A binder for the DUF3253 domain-containing protein from Salinicola had to deal with a chemically mixed site. Alanine and leucine side chains on the target's helices lay among arginines and a glutamine, next to loops bearing serine, threonine and aspartate. The problem was to cover the nonpolar surface while leaving the polar groups with partners or access to water.

Target sequence: MASSTDPATLRRAILALAEARGPAKTFCPSEVARQLDDDWRPLMAPIRACSRELIREGCLRVLQRGRTLSPDAPWHGAIRLQAPAHRDG

Starting design, a nanobody of 120 residues: QLQLVESGGGLVQPGGSLRLSCAASGFTFSSYAMAWVRQPHGKGLEYIATILRSSDVKYYSDSVKGRFTISRDNAKNTLYLQMNSLKPEDTAMYYCARLNKRTLSSIDYKGQGTQVTVSS

The two are predicted to dock like this:
Amino acid sequence: MASSTDPATLRRAILALAEARGPAKTFCPSEVARQLDDDWRPLMAPIRACSRELIREGCLRVLQRGRTLSPDAPWHGAIRLQAPAHRDG
Amino acid sequence: QLQLVESGGGLVQPGGSLRLSCAASGFTFSSYAMAWVRQPHGKGLEYIATILRSSDVKYYSDSVKGRFTISRDNAKNTLYLQMNSLKPEDTAMYYCARLNKRTLSSIDYKGQGTQVTVSS
């Protein structure tokens, strides 16, 4: 096994925060990082990468200045994450 | 010295309930995200529930969502798993796990486990 990381942990952390905030609120990727470690800055790049994967899967949205961004475009500057709109019944 | 000690497992009939506990010592419990993972005999580990440093930020696998509840008491250094509506498929060794905060590896320490057997 060559991987030194487990993106499943980051996936679960991102999804946990998305669930806690609900589809009406956005949150910063740094909030996920801080929920994992006080030394959170090294987690920012992996969390952004994992967020792209989740967005491609339809499990998360990314926004900037109120606009939804593509997971395949470069993200320049600060972004916000959000649970996707979810409809029961 | 770092310890995670699981308890509360046992034999239970389908539809029954169990409450697992994990006593943590030797580290600052409140600084770590924690998880319950399980391993059915002869199978790999399955993450079933994760709880972040805040007690209200939780995530569940689809296999247990709606039936199991993870919780933590940071003042008592204890992690819990309430398991309801148990099924034979829930039979496994259940482990309390501390998630790695410096690397992206999932688990940096796992307890010895407690066996849960769901059988009529």
């Amino acid at each position: 096994m060559a991987s030194s990381t487990d993106p499943a942990t980051l996936r679960r952390a991102i999804l946990a925060l998305a669930e806690a905030r609900g589809p009406a609120k956005t949150f910063c990727p740094s909030e996920v990082a801080r929920q994992l470690d006080d030394d959170w800055r090294p987690l920012m790049a992996p969390i952004r990468a994992c967020s792209r994967e989740l967005i491609r899967e339809g499990c998360l949205r990314v926004l900037q200045r109120g606009r939804t961004l593509s997971p395949d475009a470069p993200w320049h500057g600060a972004i916000r994450l959000q649970a996707p709109a979810h409809r029961d019944g | 010295q770092l310890q995670l000690v699981e308890s509360g497992g046992g034999l239970v009939q389908p539809g029954g309930s169990l409450r697992l506990s994990c006593a943590a010592s030797g580290f600052t419990f409140s600084s770590y995200a924690m998880a319950w993972v399980r391993q059915p005999h002869g199978k790999g580990l399955e993450y079933i529930a994760t709880i972040l440093r805040s007690s209200d930020v939780k995530y569940y696998s689809d296999s247990v969502k709606g039936r199991f509840t993870i919780s933590r008491d940071n003042a008592k250094n204890t992690l819990y798993l309430q398991m309801n509506s148990l099924k034979p498929e829930d039979t496994a060794m259940y482990y309390c796990a501390r998630l790695n905060k410096r690397t992206l590896s999932s688990i940096d320490y796992k307890g010895q486990g407690t066996q849960v057997t769901v059988s009529s």

All structures and outcomes were computed rather than measured, with the effect of each substitution inferred from how favorably a model judged the predicted interface. Residues were numbered sequentially along each chain, not by an antibody convention.

In the first round, predicted binding to the target after changing binder aspartate 56 to isoleucine was greatly reduced. Asp56 had only grazed target Ala20, yet the variant could not be placed reliably on the target. So slight a contact did not explain the loss, and the starting design was retained.

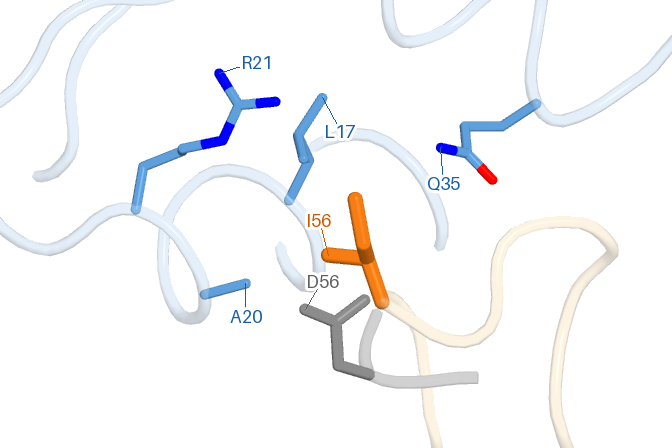
Aspartate 56 to isoleucine, with the old side chain gray, the new one orange, and target Leu17, Ala20, Arg21 and Gln35 blue. Dashes in these pictures mark polar contacts in a single prediction; the text follows the consensus of the predictions, so the two can differ.

The variant combining leucine 52 to isoleucine with serine 54 to aspartate was expected to bind far more weakly than the starting design. Binder Leu52 had rested against target Ala13, Ala16 and Gln35, and binder Ser54 had hydrogen-bonded to that glutamine through both backbone and side chain. No dependable binding arrangement emerged. Altered branching or the new charge could have disturbed the fit around Gln35, but the two were not separated.

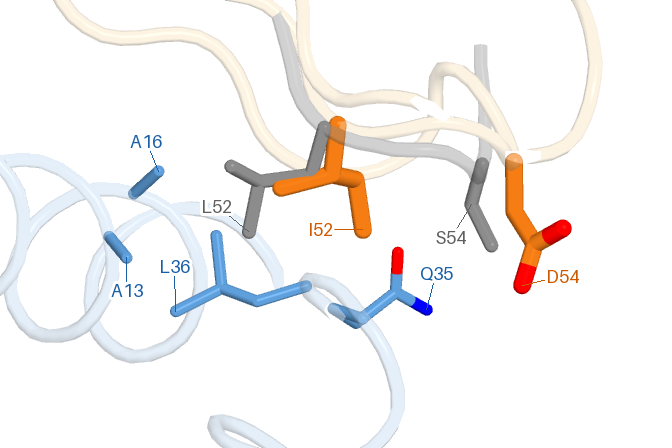
Leucine 52 to isoleucine and serine 54 to aspartate, overlaid on the earlier pose, with target Ala13, Ala16, Gln35 and Leu36.

Relative to the starting design, leucine 52 to isoleucine together with serine 106 to tyrosine sharply weakened the predicted association. Binder Ser106 had made only glancing contact with target Asp6 and Thr9, and the variant again had no well-defined position. Ile52, shared with the previous round, was the natural suspect, although it was never tested alone.

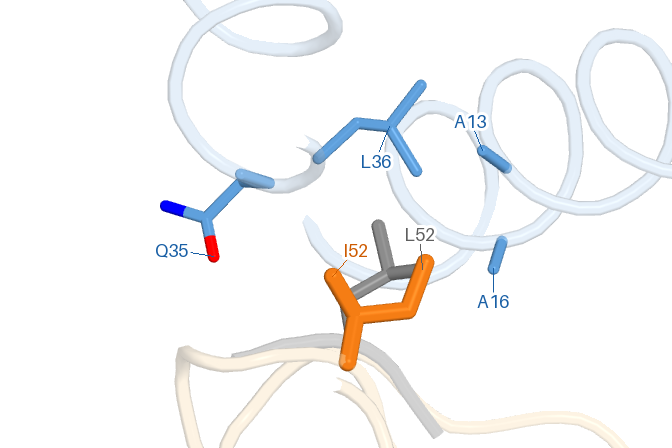
Leucine 52 to isoleucine, with target Ala13, Ala16, Gln35 and Leu36.

In the model, leucine 52 to phenylalanine appeared to leave the nanobody better at binding. The ring kept the contacts with target Ala13, Ala16 and Gln35 and also reached Arg12 and Leu36. The small alanines probably left room for a broad, flat side chain. The gain came despite lost contacts elsewhere, including a salt bridge from binder Arg102 to target Asp39, and Phe52 was carried forward.

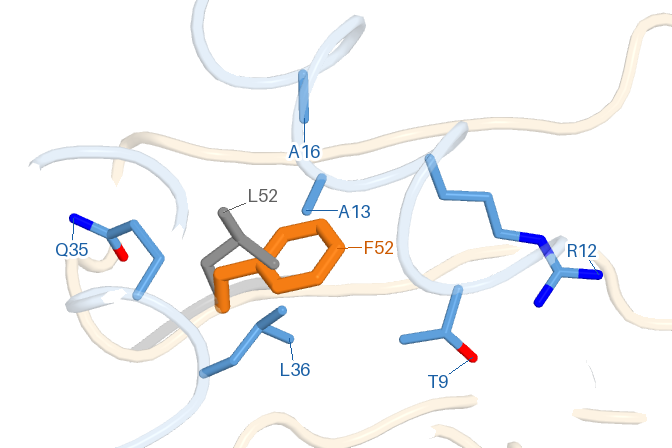
Leucine 52 to phenylalanine, with target Arg12, Ala13, Ala16, Gln35 and Leu36.

After arginine 53 to histidine and aspartate 56 to serine, computed binding fell far below that of the best design so far. Binder Arg53 had formed a salt bridge with target Asp38, hydrogen-bonded to the backbone of Arg34 and lain along Gln35 and Leu36. The variant had no trustworthy placement. A shorter, mostly neutral histidine would struggle to reproduce those interactions, but removing binder Asp56 had already proved costly and could also have contributed.

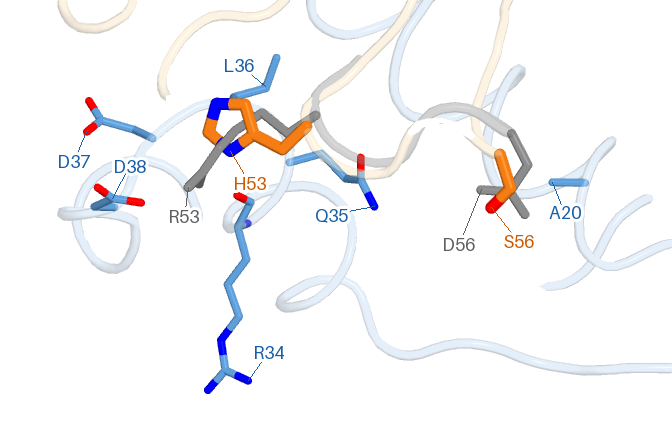
Arginine 53 to histidine and aspartate 56 to serine, with target Ala20, Arg34, Gln35, Leu36 and Asp38.

The tyrosine 59 to aspartate variant was expected to bind much more weakly than the best design so far. Binder Tyr59 had leaned on target Arg12 and Leu15. Aspartate formed a salt bridge with Arg12 but no longer reached Leu15, and binder Tyr47 lost its contact with the same arginine. The new charge pair apparently could not replace the surface covered by the rings.

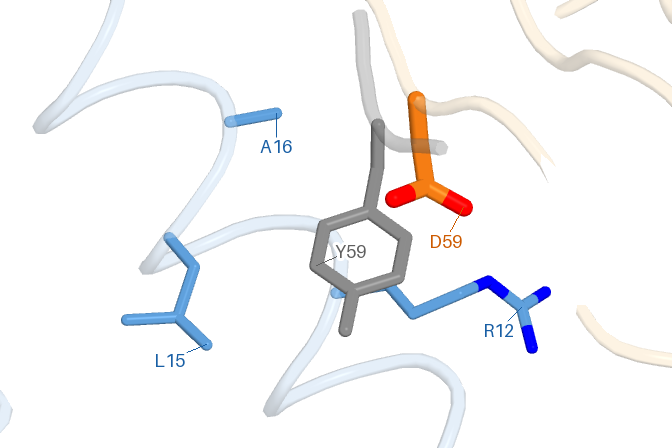
Tyrosine 59 to aspartate, with target Arg12, Leu15 and Ala16.

Relative to the best design so far, serine 54 to arginine weakened the modelled association. Both hydrogen bonds to target Gln35 disappeared, leaving only a marginal contact, and a new salt bridge between binder Lys65 and target Glu19 did not compensate. The position seemed to suit a small hydroxyl side chain able to meet the glutamine amide at close range.

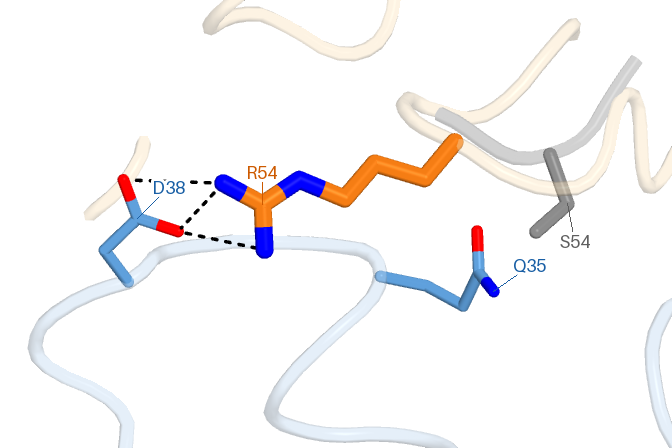
Serine 54 to arginine, with target Gln35 and Asp38.

Lysine 101 to tyrosine appeared, in the model, to make the nanobody a better binder. The lysine had lain against target Asp37, whereas the tyrosine covered Thr9 and Leu36 and hydrogen-bonded through its backbone to Thr5. Binder Arg102 meanwhile gained salt bridges with target Asp37 and Asp39. The ring plausibly added nonpolar contact while its neighbor paired with the acids. Tyr101 joined Phe52 in the best design so far.

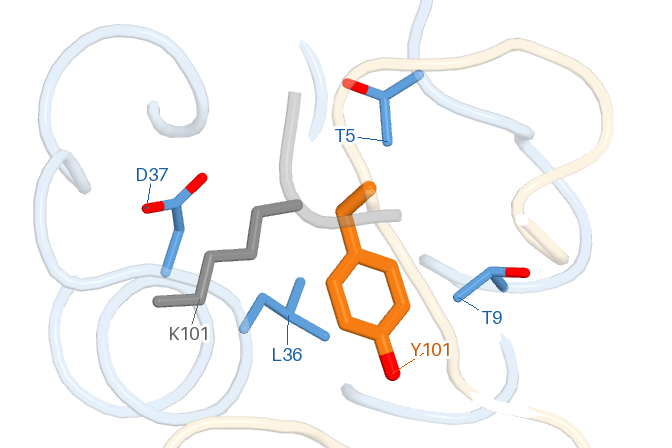
Lysine 101 to tyrosine, with target Thr5, Thr9, Leu36 and Asp37.

Predicted binding after alanine 33 to isoleucine was reduced. Binder Ala33 had no consistent partner, and isoleucine reached target Leu36, while binder Tyr101 gained hydrogen bonds to target Asp6 and Asp37. However, binder Leu104 and Ser106 lost their respective contacts with target Ser4 and Thr9. The added bulk may have nudged the loop carrying those binder residues.

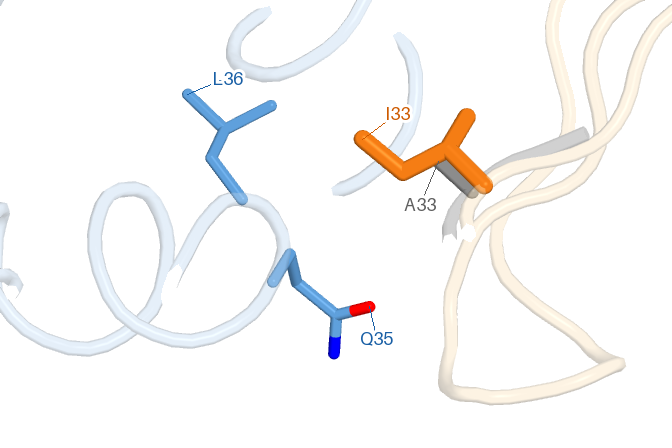
Alanine 33 to isoleucine, with target Gln35 and Leu36.

The variant pairing alanine 33 to isoleucine with threonine 103 to asparagine was expected to bind more tightly than the best design so far. Binder Thr103 had only brushed target Ser4. The nanobody now shifted, with Asn103 settling against target Asp6, binder Arg102 forming a hydrogen bond between its backbone and that of Asp6, and Ile33 scarcely meeting the target. Since Ile33 alone had been unfavorable, the benefit most likely came from Asn103, at least in this combination. Both substitutions were kept.

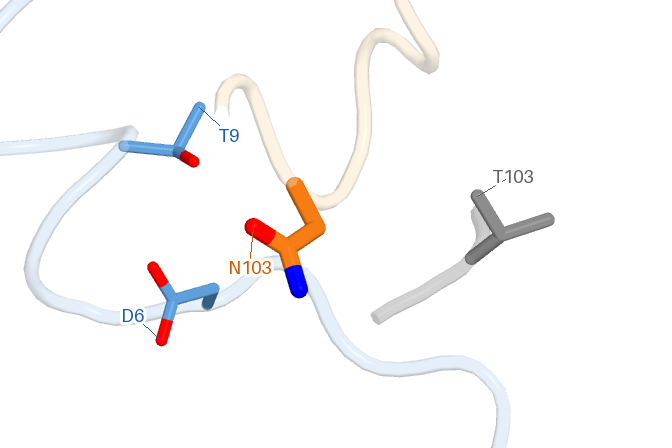
Threonine 103 to asparagine, with the old binder overlaid on the new pose beside target Asp6 and Thr9.

Relative to that design, arginine 102 to tyrosine greatly weakened the predicted association. Tyrosine preserved both the contact with target Thr5 and the backbone hydrogen bond with Asp6, so the contacts did not account for the result. Loss of a positive charge near the target's acidic loops was one possible cause.

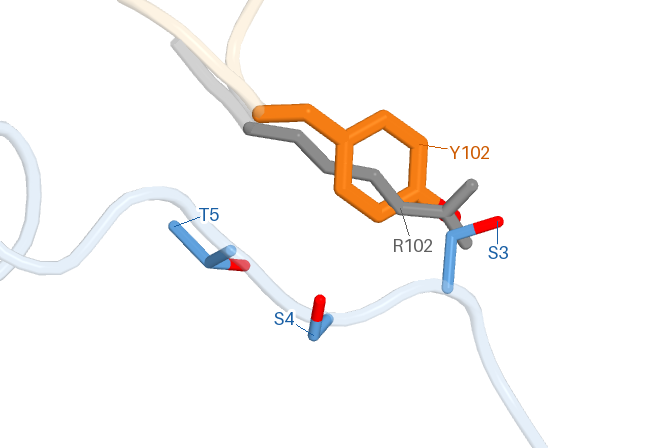
Arginine 102 to tyrosine, with target Ser3, Ser4 and Thr5.

In the model, phenylalanine 52 to glutamine appeared to leave the nanobody far worse at binding. The ring had covered target Arg12, Ala13, Ala16 and Gln35, and without it no convincing complex formed. A flexible, polar amide was probably a poor match for the alanine methyl groups, which offered it no hydrogen bonds.

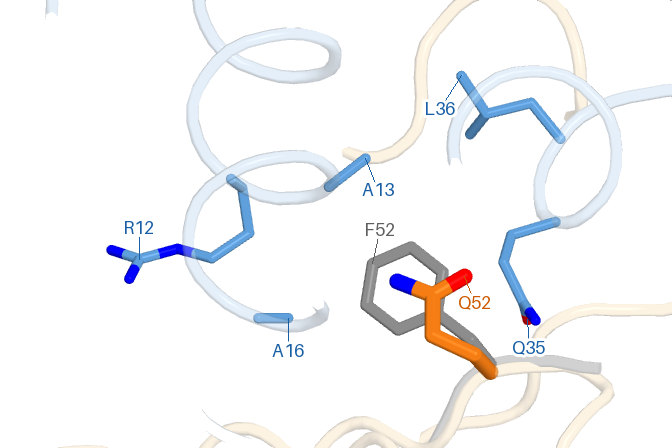
Phenylalanine 52 to glutamine, overlaid on the earlier pose, with target Arg12, Ala13, Ala16 and Gln35.

Computed binding after serine 54 to proline was severely reduced, and the nanobody's position became uncertain. Proline had neither the hydroxyl nor the backbone NH available to serine for hydrogen bonding with target Gln35, and it may also have distorted the loop. The result agreed with the earlier loss on placing arginine here.

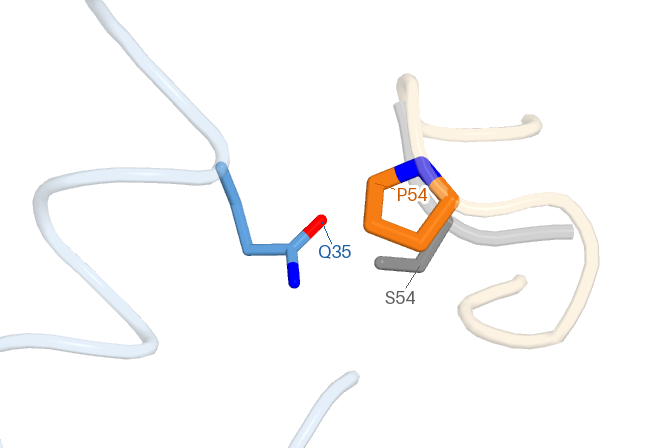
Serine 54 to proline, with target Gln35.

With valine 57 to isoleucine and tyrosine 101 to serine, the nanobody was expected to bind more tightly than the best design so far. Binder Ile57 met the same target residues as valine, Ala16, Leu17 and Gln35, perhaps filling the space more fully. Binder Ser101 gave up the tyrosine's contacts with target Asp37 but stayed against Leu36 and hydrogen-bonded to its backbone. Neither substitution could be credited separately, and both were carried forward.

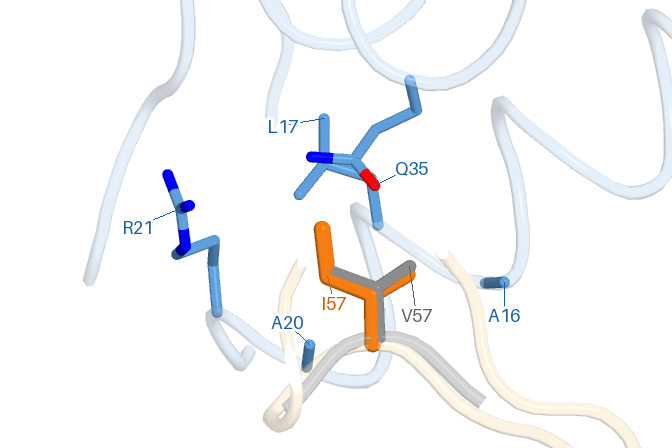
Valine 57 to isoleucine, with target Ala16, Leu17, Ala20, Arg21 and Gln35.

Relative to the best design so far, phenylalanine 52 to leucine with asparagine 103 to glutamate greatly weakened the modelled association. Leucine still touched target Ala13, Ala16 and Gln35, whereas glutamate nearly lost the contact with target Asp6. Repulsion between the two carboxylates was plausible, but leucine had also trailed phenylalanine earlier, so either change could have mattered.

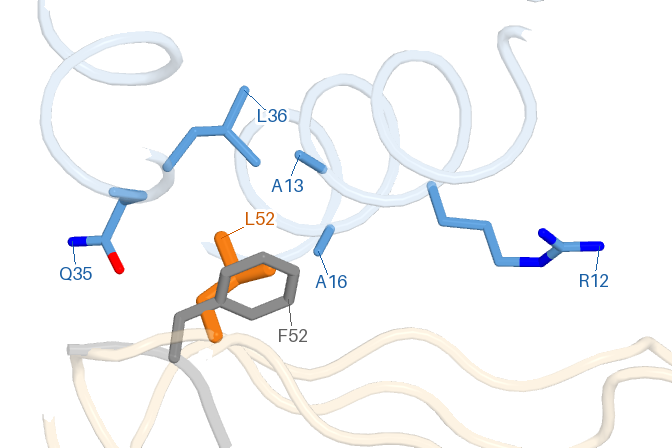
Phenylalanine 52 to leucine, with target Arg12, Ala13, Ala16, Gln35 and Leu36.

Leucine 104 to asparagine appeared, in the model, to make the nanobody a much poorer binder. Leucine had nestled against target Thr9 and Arg12, with a hydrogen bond from its backbone to Thr9. Asparagine merely skimmed target Ser4 and Asp6, and binder Arg102 and Asn103 lost their interactions with Asp6. Contacts gained elsewhere did not offset this, suggesting that the leucine had anchored its loop.

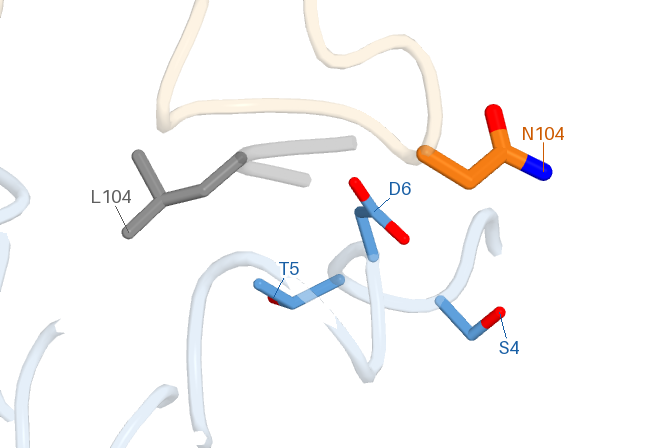
Leucine 104 to asparagine, with the old binder overlaid on the new pose beside target Ser4, Thr5 and Asp6.

The best design overall came from the fourteenth round and differed from the start at Ile33, Phe52, Ile57, Ser101 and Asn103. Its interface was modelled with confidence, and its predicted binding was far better than that of the starting design.

Final sequence: QLQLVESGGGLVQPGGSLRLSCAASGFTFSSYIMAWVRQPHGKGLEYIATIFRSSDIKYYSDSVKGRFTISRDNAKNTLYLQMNSLKPEDTAMYYCARLNSRNLSSIDYKGQGTQVTVSS

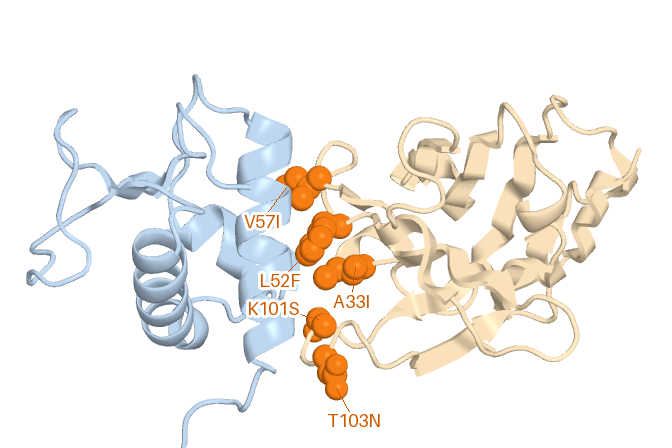
The whole final complex, with the target pale blue, the binder pale orange and the side chains that differ from the start as orange spheres.

Taken together, the predictions favored an interface carried by two stretches of the binder. In the first, an aromatic Phe52 and an aliphatic residue at 57 covered the helical patch of target Ala13, Ala16 and Leu17. A small Ser54 hydrogen-bonded to target Gln35, a long, positive Arg53 reached target Asp38, and the ring of Tyr59 lay against target Arg12. In the second, the predictions favored a neutral residue at 101 beside target Leu36, Arg102 pairing with target Asp37, an uncharged Asn103 against target Asp6, and a hydrophobic Leu104 on target Thr9 and Arg12.

The predictions argued against polar amides at binder positions 52 and 104, arginine or proline at 54, isoleucine at 56, aspartate at 59 and tyrosine at 102. Ile52, His53, Asp54 and Glu103 were disfavored only as members of pairs, and Ile33 was accepted only alongside Asn103. A new salt bridge did not rescue designs that had given up close packing or the hydrogen bonds to target Gln35.